Minibinder design against the molybdopterin synthase catalytic subunit

A strand tryptophan, approached by two binder helices, marks this site on the molybdopterin synthase catalytic subunit from a Planctomycetota bacterium. Around it the target offers a proline, a methionine, a tyrosine, a second tryptophan and several charged side chains. All structures here are predictions, and every binding outcome is inferred from them, with nothing measured.

Target sequence: MASPSSPLRIRHARIHDGPLRGDLVSPAALIAPGHGALTSFLGVVRDHSRGRTVTALHYECYRPMAQKVLAALIDESAARFDRDLSASIVHGLGPMVPGDVALAIHVGSAHRAAALDACRHLIERIKQDLPMWKRERSADGTDAWLAGS

Starting minibinder, 94 residues: MILSLLKKLLKAEEFLTDEELVEFIRELARRHASRVREALKEGGREGREARKVIRELLRRAEEAVKRIESSPEEEKEFYEDVKRLLEAVKEAER

Predicted complex (target, then binder):
Amino acid sequence: MASPSSPLRIRHARIHDGPLRGDLVSPAALIAPGHGALTSFLGVVRDHSRGRTVTALHYECYRPMAQKVLAALIDESAARFDRDLSASIVHGLGPMVPGDVALAIHVGSAHRAAALDACRHLIERIKQDLPMWKRERSADGTDAWLAGS
Amino acid sequence: MILSLLKKLLKAEEFLTDEELVEFIRELARRHASRVREALKEGGREGREARKVIRELLRRAEEAVKRIESSPEEEKEFYEDVKRLLEAVKEAER
């Protein structure tokens, strides 16, 4: 066990094949006695988009780039909000359907403001900067390619 | 559509090793040529922006190829892939 001034810092960034289930959506690995706050965000595939009913999605990326962007965003969030921040981000890849979880963000910090602010920041930065795209299938059987997560 | 992705890629390339950037450009050329060609044919500002971003990505990838030690065959394959993307840009500007 490190001294009381050496808090746990988990920094995980991962691209996962398929929807996120079970332990992948759980923040439990980030529970630590030095971190009094733990927050999560789950990005869930919606059944509608751009005025259309969505029946399926397919996420695609260049995995090494996406993993590095996610890791860099965690480091940036730690530098900005709490240098001892723990964070885990997993983004799903490939085919999914409405109701599947495509993105899981977990953030642990000594203080709730830092955890909540970092989580919000990560959500926005992922939307802005993660090089991910998706193909949406609409109920009428047509596909559309869209940028973003 | 793909312009937004291309801009994200240009911004994110600073996080890649030279080897990863080279492989990414080869993947773009081999697997996504039709989507790139479609974006390059967009009219107006969006089409001009897409052409600029692709040229810059190709320039950076070419510099990366020069910094890494590739086999002669790997280097040849890279330049053949890059040539095809450049040809697509030139076709879109005709």
């Amino acid at each position: 066990m490190a001294s009381p001034s050496s808090p746990l810092r988990i920094r995980h960034a991962r691209i996962h094949d398929g929807p996120l289930r079970g332990d992948l959506v759980s923040p439990a690995a980030l529970i630590a006695p030095g971190h009094g706050a733990l927050t999560s965000f789950l990005g869930v595939v919606r059944d509608h988009s751009r005025g259309r009913t969505v029946t399926a999605l397919h996420y695609e990326c260049y995995r090494p780039m996406a993993q590095k962007v996610l890791a860099a965003l965690i480091d940036e969030s730690a530098a900005r909000f709490d240098r001892d921040l723990s964070a885990s981000i997993v983004h799903g890849l490939g085919p999914m359907v409405p109701g599947d979880v495509a993105l899981a963000i977990h953030v642990g910090s000594a203080h709730r403001a830092a955890a909540l602010d970092a989580c919000r920041h990560l959500i926005e930065r992922i939307k802005q900067d993660l090089p991910m795209w998706k193909r949406e299938r609409s109920a009428d059987g047509t596909d559309a390619w869209l940028a973003g997560s | 559509m793909i312009l937004s992705l291309l801009k994200k890629l240009l911004k994110a390339e600073e996080f890649l090793t030279d080897e990863e950037l080279v492989e990414f450009i080869r993947e773009l050329a081999r697997r996504h040529a039709s989507r790139v060609r479609e974006a390059l044919k967009e009219g107006g500002r969006e089409g001009r922006e897409a052409r600029k971003v692709i040229r810059e990505l190709l320039r950076r990838a070419e510099e990366a190829v020069k910094r890494i030690e590739s086999s002669p065959e790997e280097e040849k394959e890279f330049y053949e892939d890059v040539k095809r993307l450049l040809e697509a840009v030139k076709e879109a500007e005709r």

At the start, the binder's first helix lies against target K127, Q128, D129, P131 and W133 and reaches the target helix carrying M65, K68 and V69. Its second helix runs past target P64, Y62, E60, W133 and W145. Each mutant is made from the baseline, the best design so far, and is compared with it. Changed positions always belong to the binder.

1. The change is E to F at position 27, in the second helix, where the glutamate has no steady contact with the target. The predicted outcome is a gain in binding, and the mutant becomes the baseline. F27 rests against target E60, C61, Y62 and W133. The ring probably fills unused space beside the target's aromatic residues, and removing a negative charge near target E60 may also help.

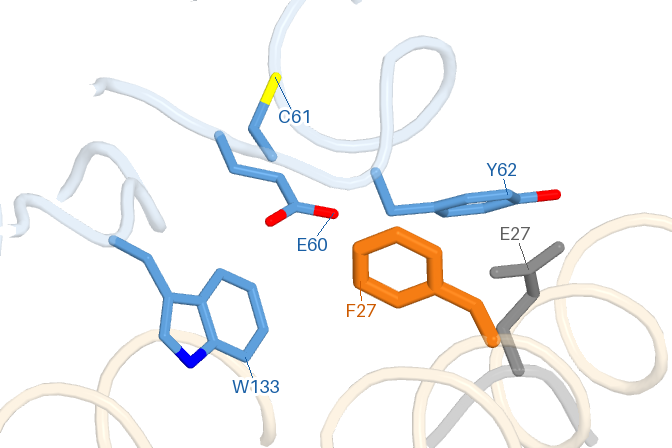
E to F at position 27, with the old side chain in gray, the new one in orange, and target E60, C61, Y62 and W133 in blue. Dashes in these pictures mark polar contacts in a single prediction; the text goes by what most predictions agree on, which may be fewer bonds.

2. The change is L to Y at position 5, in the first helix, where the leucine sits against target P131, M132 and W133. Versus the baseline, this mutant is predicted to be the weaker binder, so L5 stays. Y5 keeps P131 and W133 but loses M132. Binder L9 and L28 also come off target W133, while binder I2 moves onto it. The larger ring seems to disturb the packing around the tryptophan.

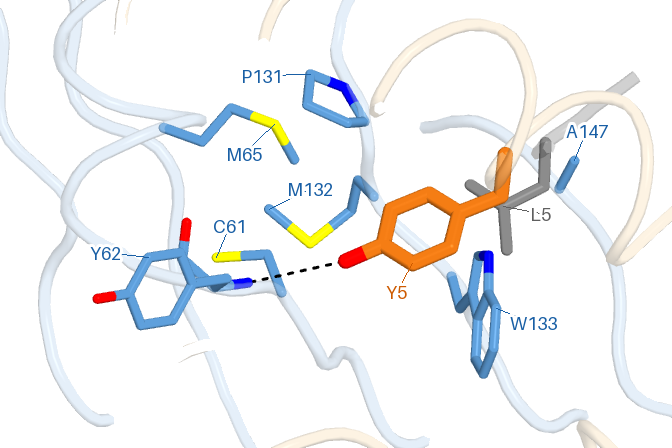
L to Y at position 5, with target residues including P131, M132 and W133.

3. The change is E to L at position 13, in the first helix, where the glutamate only grazes target M65. The mutant is modelled as an improvement on the baseline and replaces it. L13 is just as marginal a neighbour of M65, while binder L9 loses contact with target W133 and binder H32 loses a hydrogen bond to target E60. The contacts do not explain the gain.

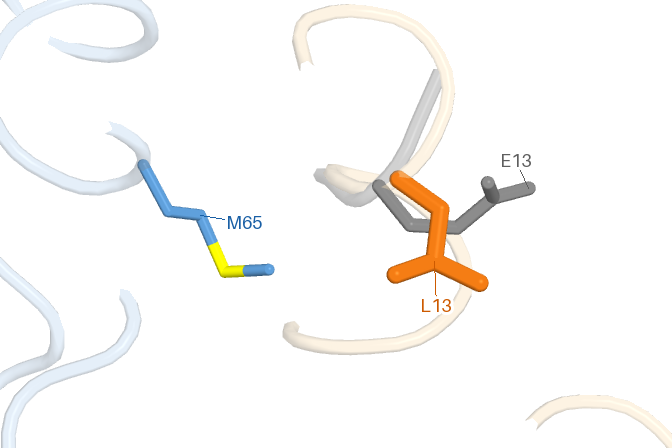
E to L at position 13, with target M65.

4. The change is E to D at position 20, early in the second helix. The glutamate makes a backbone hydrogen bond with target Y62, lies against P64 and forms a salt bridge with K68. Predicted affinity goes sharply down, and E20 stays. D20 keeps the salt bridge and touches K68, but gives up Y62 and P64. Binder F15 also loses its hold on target K68, and binder K8 leaves target P131. The shorter side chain may preserve the charge pair at the cost of shifting the binder.

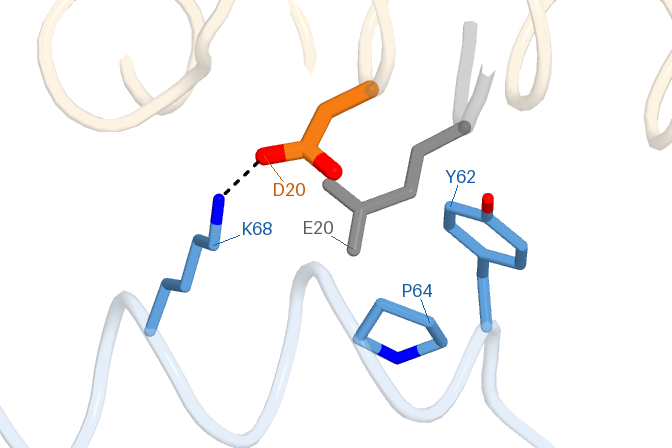
E to D at position 20, with target Y62, P64 and K68.

5. The change is H to R at position 32, in the second helix, where the histidine lies against target E60 and W133. Compared with the baseline, it is predicted to reduce affinity, and it is dropped. R32 makes no lasting contact with the target, although E60 offers an opposite charge. Arginine is probably too long to settle where the histidine fits.

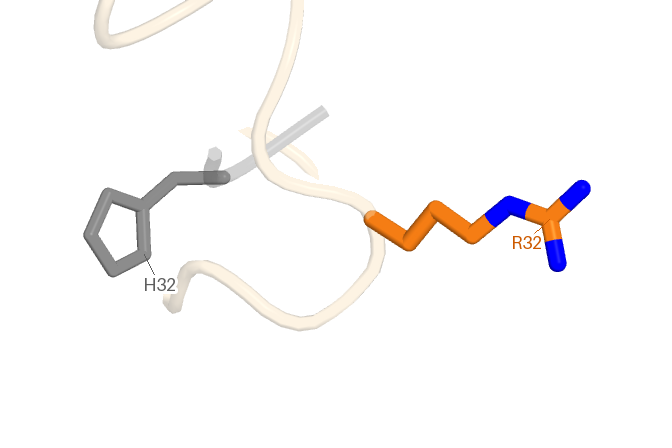
H to R at position 32, with the old binder laid onto the new pose and no target residue near enough to draw.

6. The change is K to N at position 8, in the first helix. The lysine hydrogen-bonds to the backbone of target K127 and runs along Q128, D129 and P131. With this change the computed affinity falls, so K8 stays. N8 hydrogen-bonds to target D129 and the backbone of Q128, but no longer reaches K127 or P131. Binder L9 loses target P131, and binder F27 and H32 lose target W133. The new polar contacts apparently cannot replace the reach and packing of lysine's long chain.

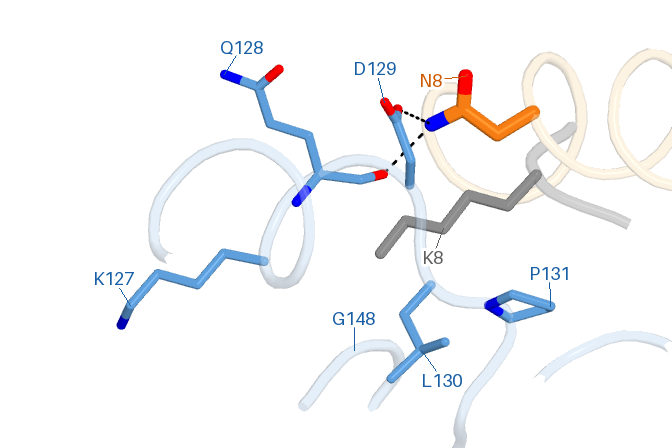
K to N at position 8, with target residues including K127, Q128, D129 and P131.

7. The change is A to D at position 12, in the first helix, where the alanine sits on target M65. Against the baseline, the predicted outcome is a large loss, and A12 stays. D12 only brushes target M65 and V69, and binder K8 loses its contacts with target K127, Q128 and P131. A carboxylate is costly to bury against nonpolar side chains, and it probably pushes this part of the helix out of place.

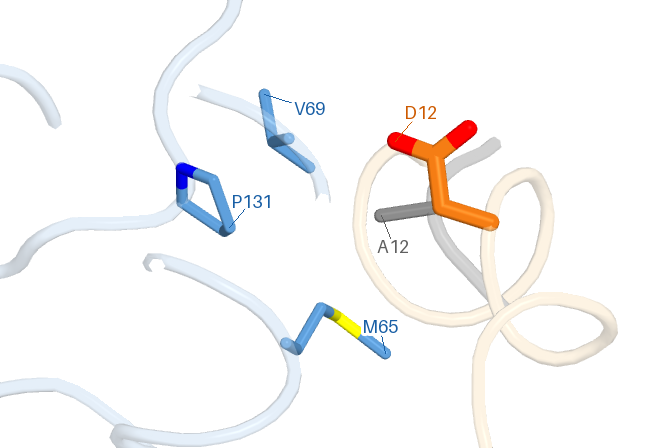
A to D at position 12, with target M65, V69 and P131.

8. The change is R to M at position 35, in the second helix, where the arginine leans on target W145. The mutant is predicted to be a much stronger binder and becomes the baseline. M35 touches both target W133 and W145. Binder H32 gains a hydrogen bond to W133, and binder E38 comes against W145. A flexible, uncharged side chain likely suits the space between the indole rings and lets the helix seat more closely.

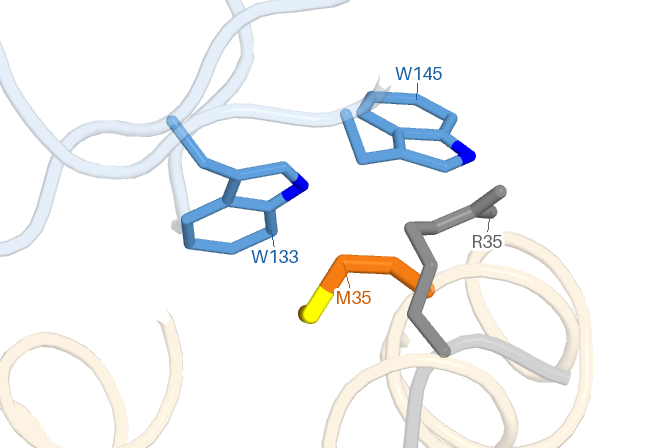
R to M at position 35, with target W133 and W145.

9. The change is I to V at position 54, in the third helix, where the isoleucine has no regular target partner. The prediction shows essentially no difference from the baseline, which keeps I54. V54 makes no steady contact either, so trimming one carbon away from the interface appears to matter little.

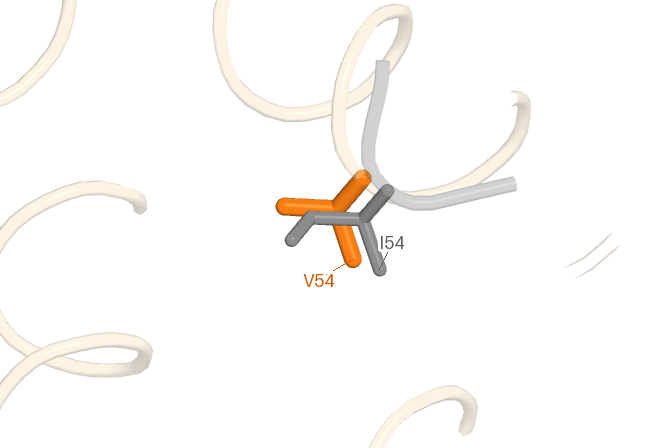
I to V at position 54, with no target residue near enough to draw.

10. The change is E to D at position 23, in the second helix, where the glutamate rests on target Y62. Predicted affinity is about flat, and E23 stays. D23 still touches Y62 and adds a hydrogen bond to it. That bond may be worth little because water competes for the same groups.

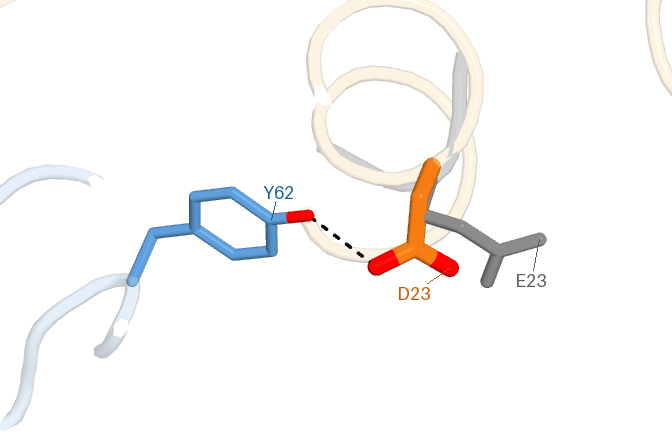
E to D at position 23, with target Y62.

11. The change is H to Q at position 32, where the histidine now touches target E60 and W133 and hydrogen-bonds to W133. It is predicted to roughly preserve affinity, and the baseline keeps H32. Q32 touches and hydrogen-bonds to both target residues. Binder L9 gains target W133, while binder K8 loses target P131. Glutamine is close to histidine in reach and polarity, which may be why it fits where arginine does not.

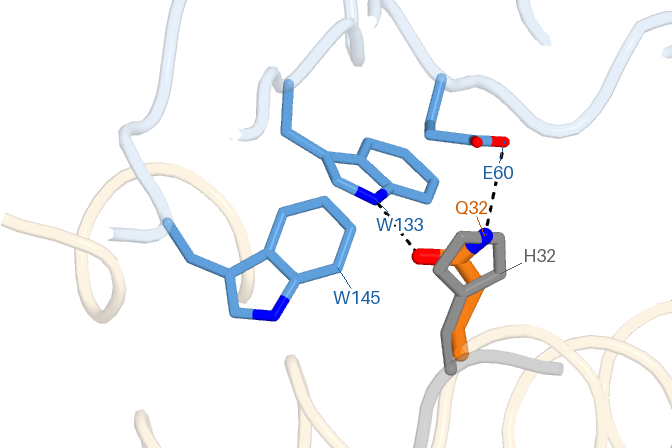
H to Q at position 32, with target E60, W133 and W145.

12. The change is E to F at position 23, again replacing the glutamate on target Y62. The computed outcome is a wash, and E23 stays. F23 also lies against Y62, and binder L16 picks up target P64. Since glutamate, aspartate and phenylalanine fare alike, this position seems to ask little of its side chain.

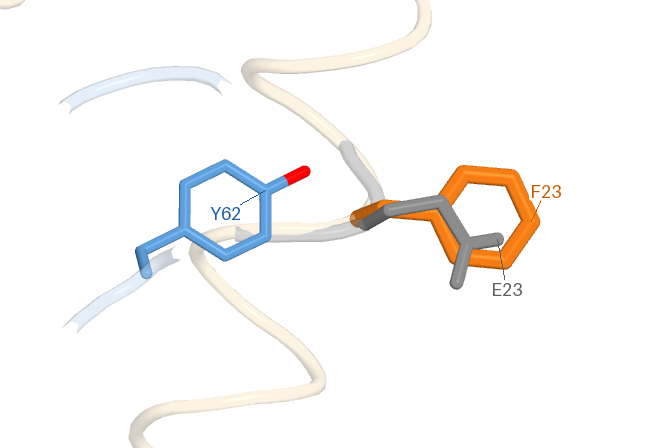
E to F at position 23, with target Y62.

13. The change is L to Q at position 5, where the leucine in the current baseline contacts target P131, W133 and A147. This mutant is expected to be by far the weaker binder, so L5 stays. Q5 keeps A147 and hydrogen-bonds to the backbone of target M132, but leaves P131 and W133. Binder L9 gains target W133, and binder E38 loses target W145. Together with the tyrosine result, this suggests that the spot prefers a nonpolar side chain of about leucine's size.

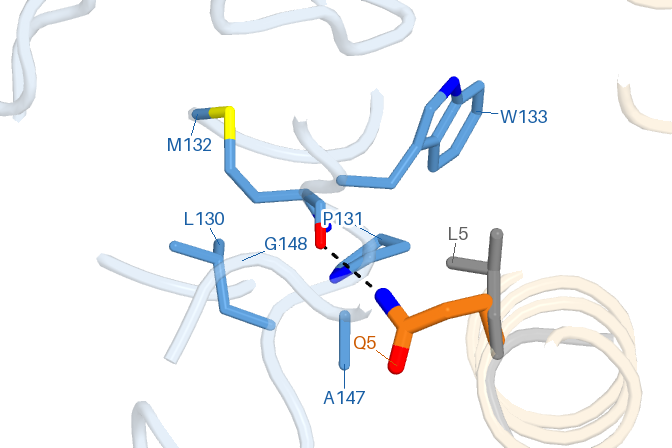
L to Q at position 5, with target residues including P131, M132, W133 and A147.

14. The changes are M to S at position 1, I to M at position 2 and H to Q at position 32. Binder M1, in the terminal loop, only skims target A147, and I2, in the first helix, lies on target W145 and L146. Binder H32 touches target E60 and W133 and hydrogen-bonds to the latter. With these changes the modelled affinity rises, and all three enter the baseline. S1 still just skims A147, M2 spreads across W145, L146 and A147, and Q32 hydrogen-bonds to E60 and W133. Binder L9 gains target W133. Q32 alone is about neutral in mutant 11, so the terminal changes probably contribute, perhaps through the wider packing of M2, but no single change can be credited.

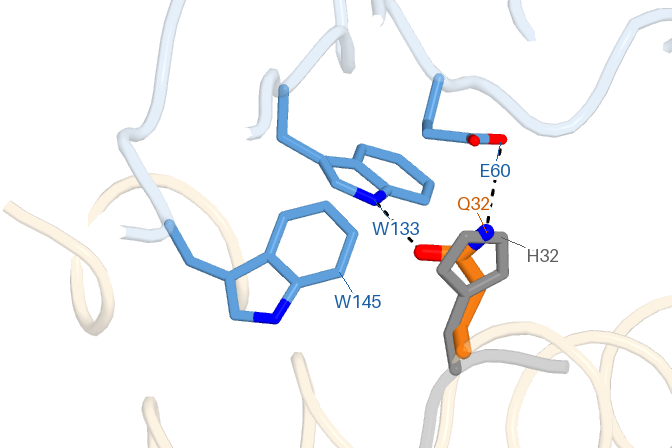
H to Q at position 32, with target E60, W133 and W145.

15. The change is E to K at position 20. The glutamate has its backbone hydrogen bond with target Y62, touches Y62 and P64, and pairs with K68. Predicted binding is about level with the baseline, which keeps E20. K20 loses the salt bridge and the packing against Y62, and binder F15 loses its backbone hydrogen bond with target K68. Unlike aspartate, however, lysine keeps the bond with Y62 and the contact with P64. Side-chain length therefore seems to matter more here than charge.

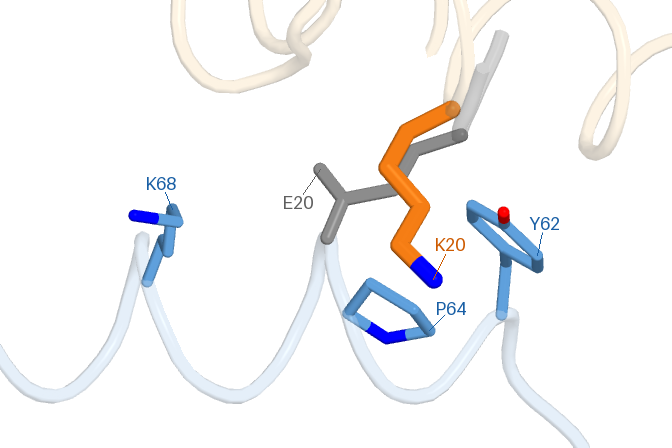
E to K at position 20, with target Y62, P64 and K68.

The best design overall is mutant 14, which differs from the start by carrying S1, M2, L13, F27, Q32 and M35. It is predicted to bind far better than the starting design, and its interface is modelled with confidence.

Final sequence: SMLSLLKKLLKALEFLTDEELVEFIRFLARRQASMVREALKEGGREGREARKVIRELLRRAEEAVKRIESSPEEEKEFYEDVKRLLEAVKEAER

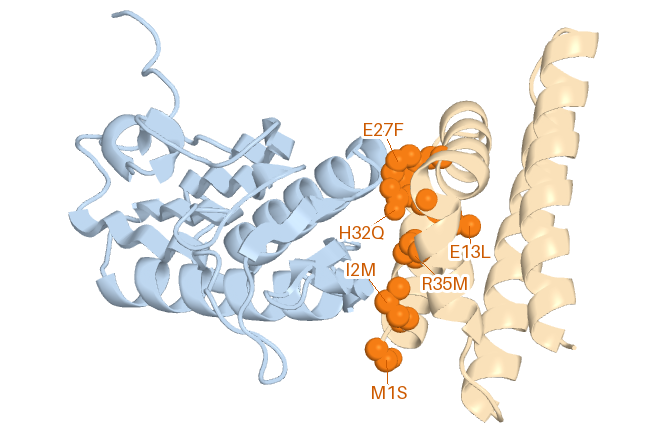
The final complex, with the target in pale blue, the binder in pale orange, and side chains that differ from the start as orange spheres.

The predictions favor a binder that covers the target's aromatic residues with well-fitted nonpolar side chains. On the second helix, that means phenylalanine at position 27 against target Y62 and W133, and methionine at 35 across target W133 and W145. Position 32 suits a medium-sized polar residue, histidine or glutamine, beside target E60 and W133. Position 20 suits a long side chain that keeps the binder on target Y62 and P64, while 23 tolerates both acids and phenylalanine.

On the first helix, the predictions favor leucine at position 5 on target P131 and W133, lysine at 8 reaching the backbone of target K127, and alanine at 12 against target M65. Binder M2 covers target W145 to A147, and binder F15, L16 and F24 cover the stretch from target Y62 to A72, though none of these is tested alone. The things to avoid are a bulky or polar residue at 5, a shorter side chain at 8 or 20, an acid at 12 and arginine at 32. At positions 5 and 8 in particular, new hydrogen bonds are not predicted to make up for lost packing.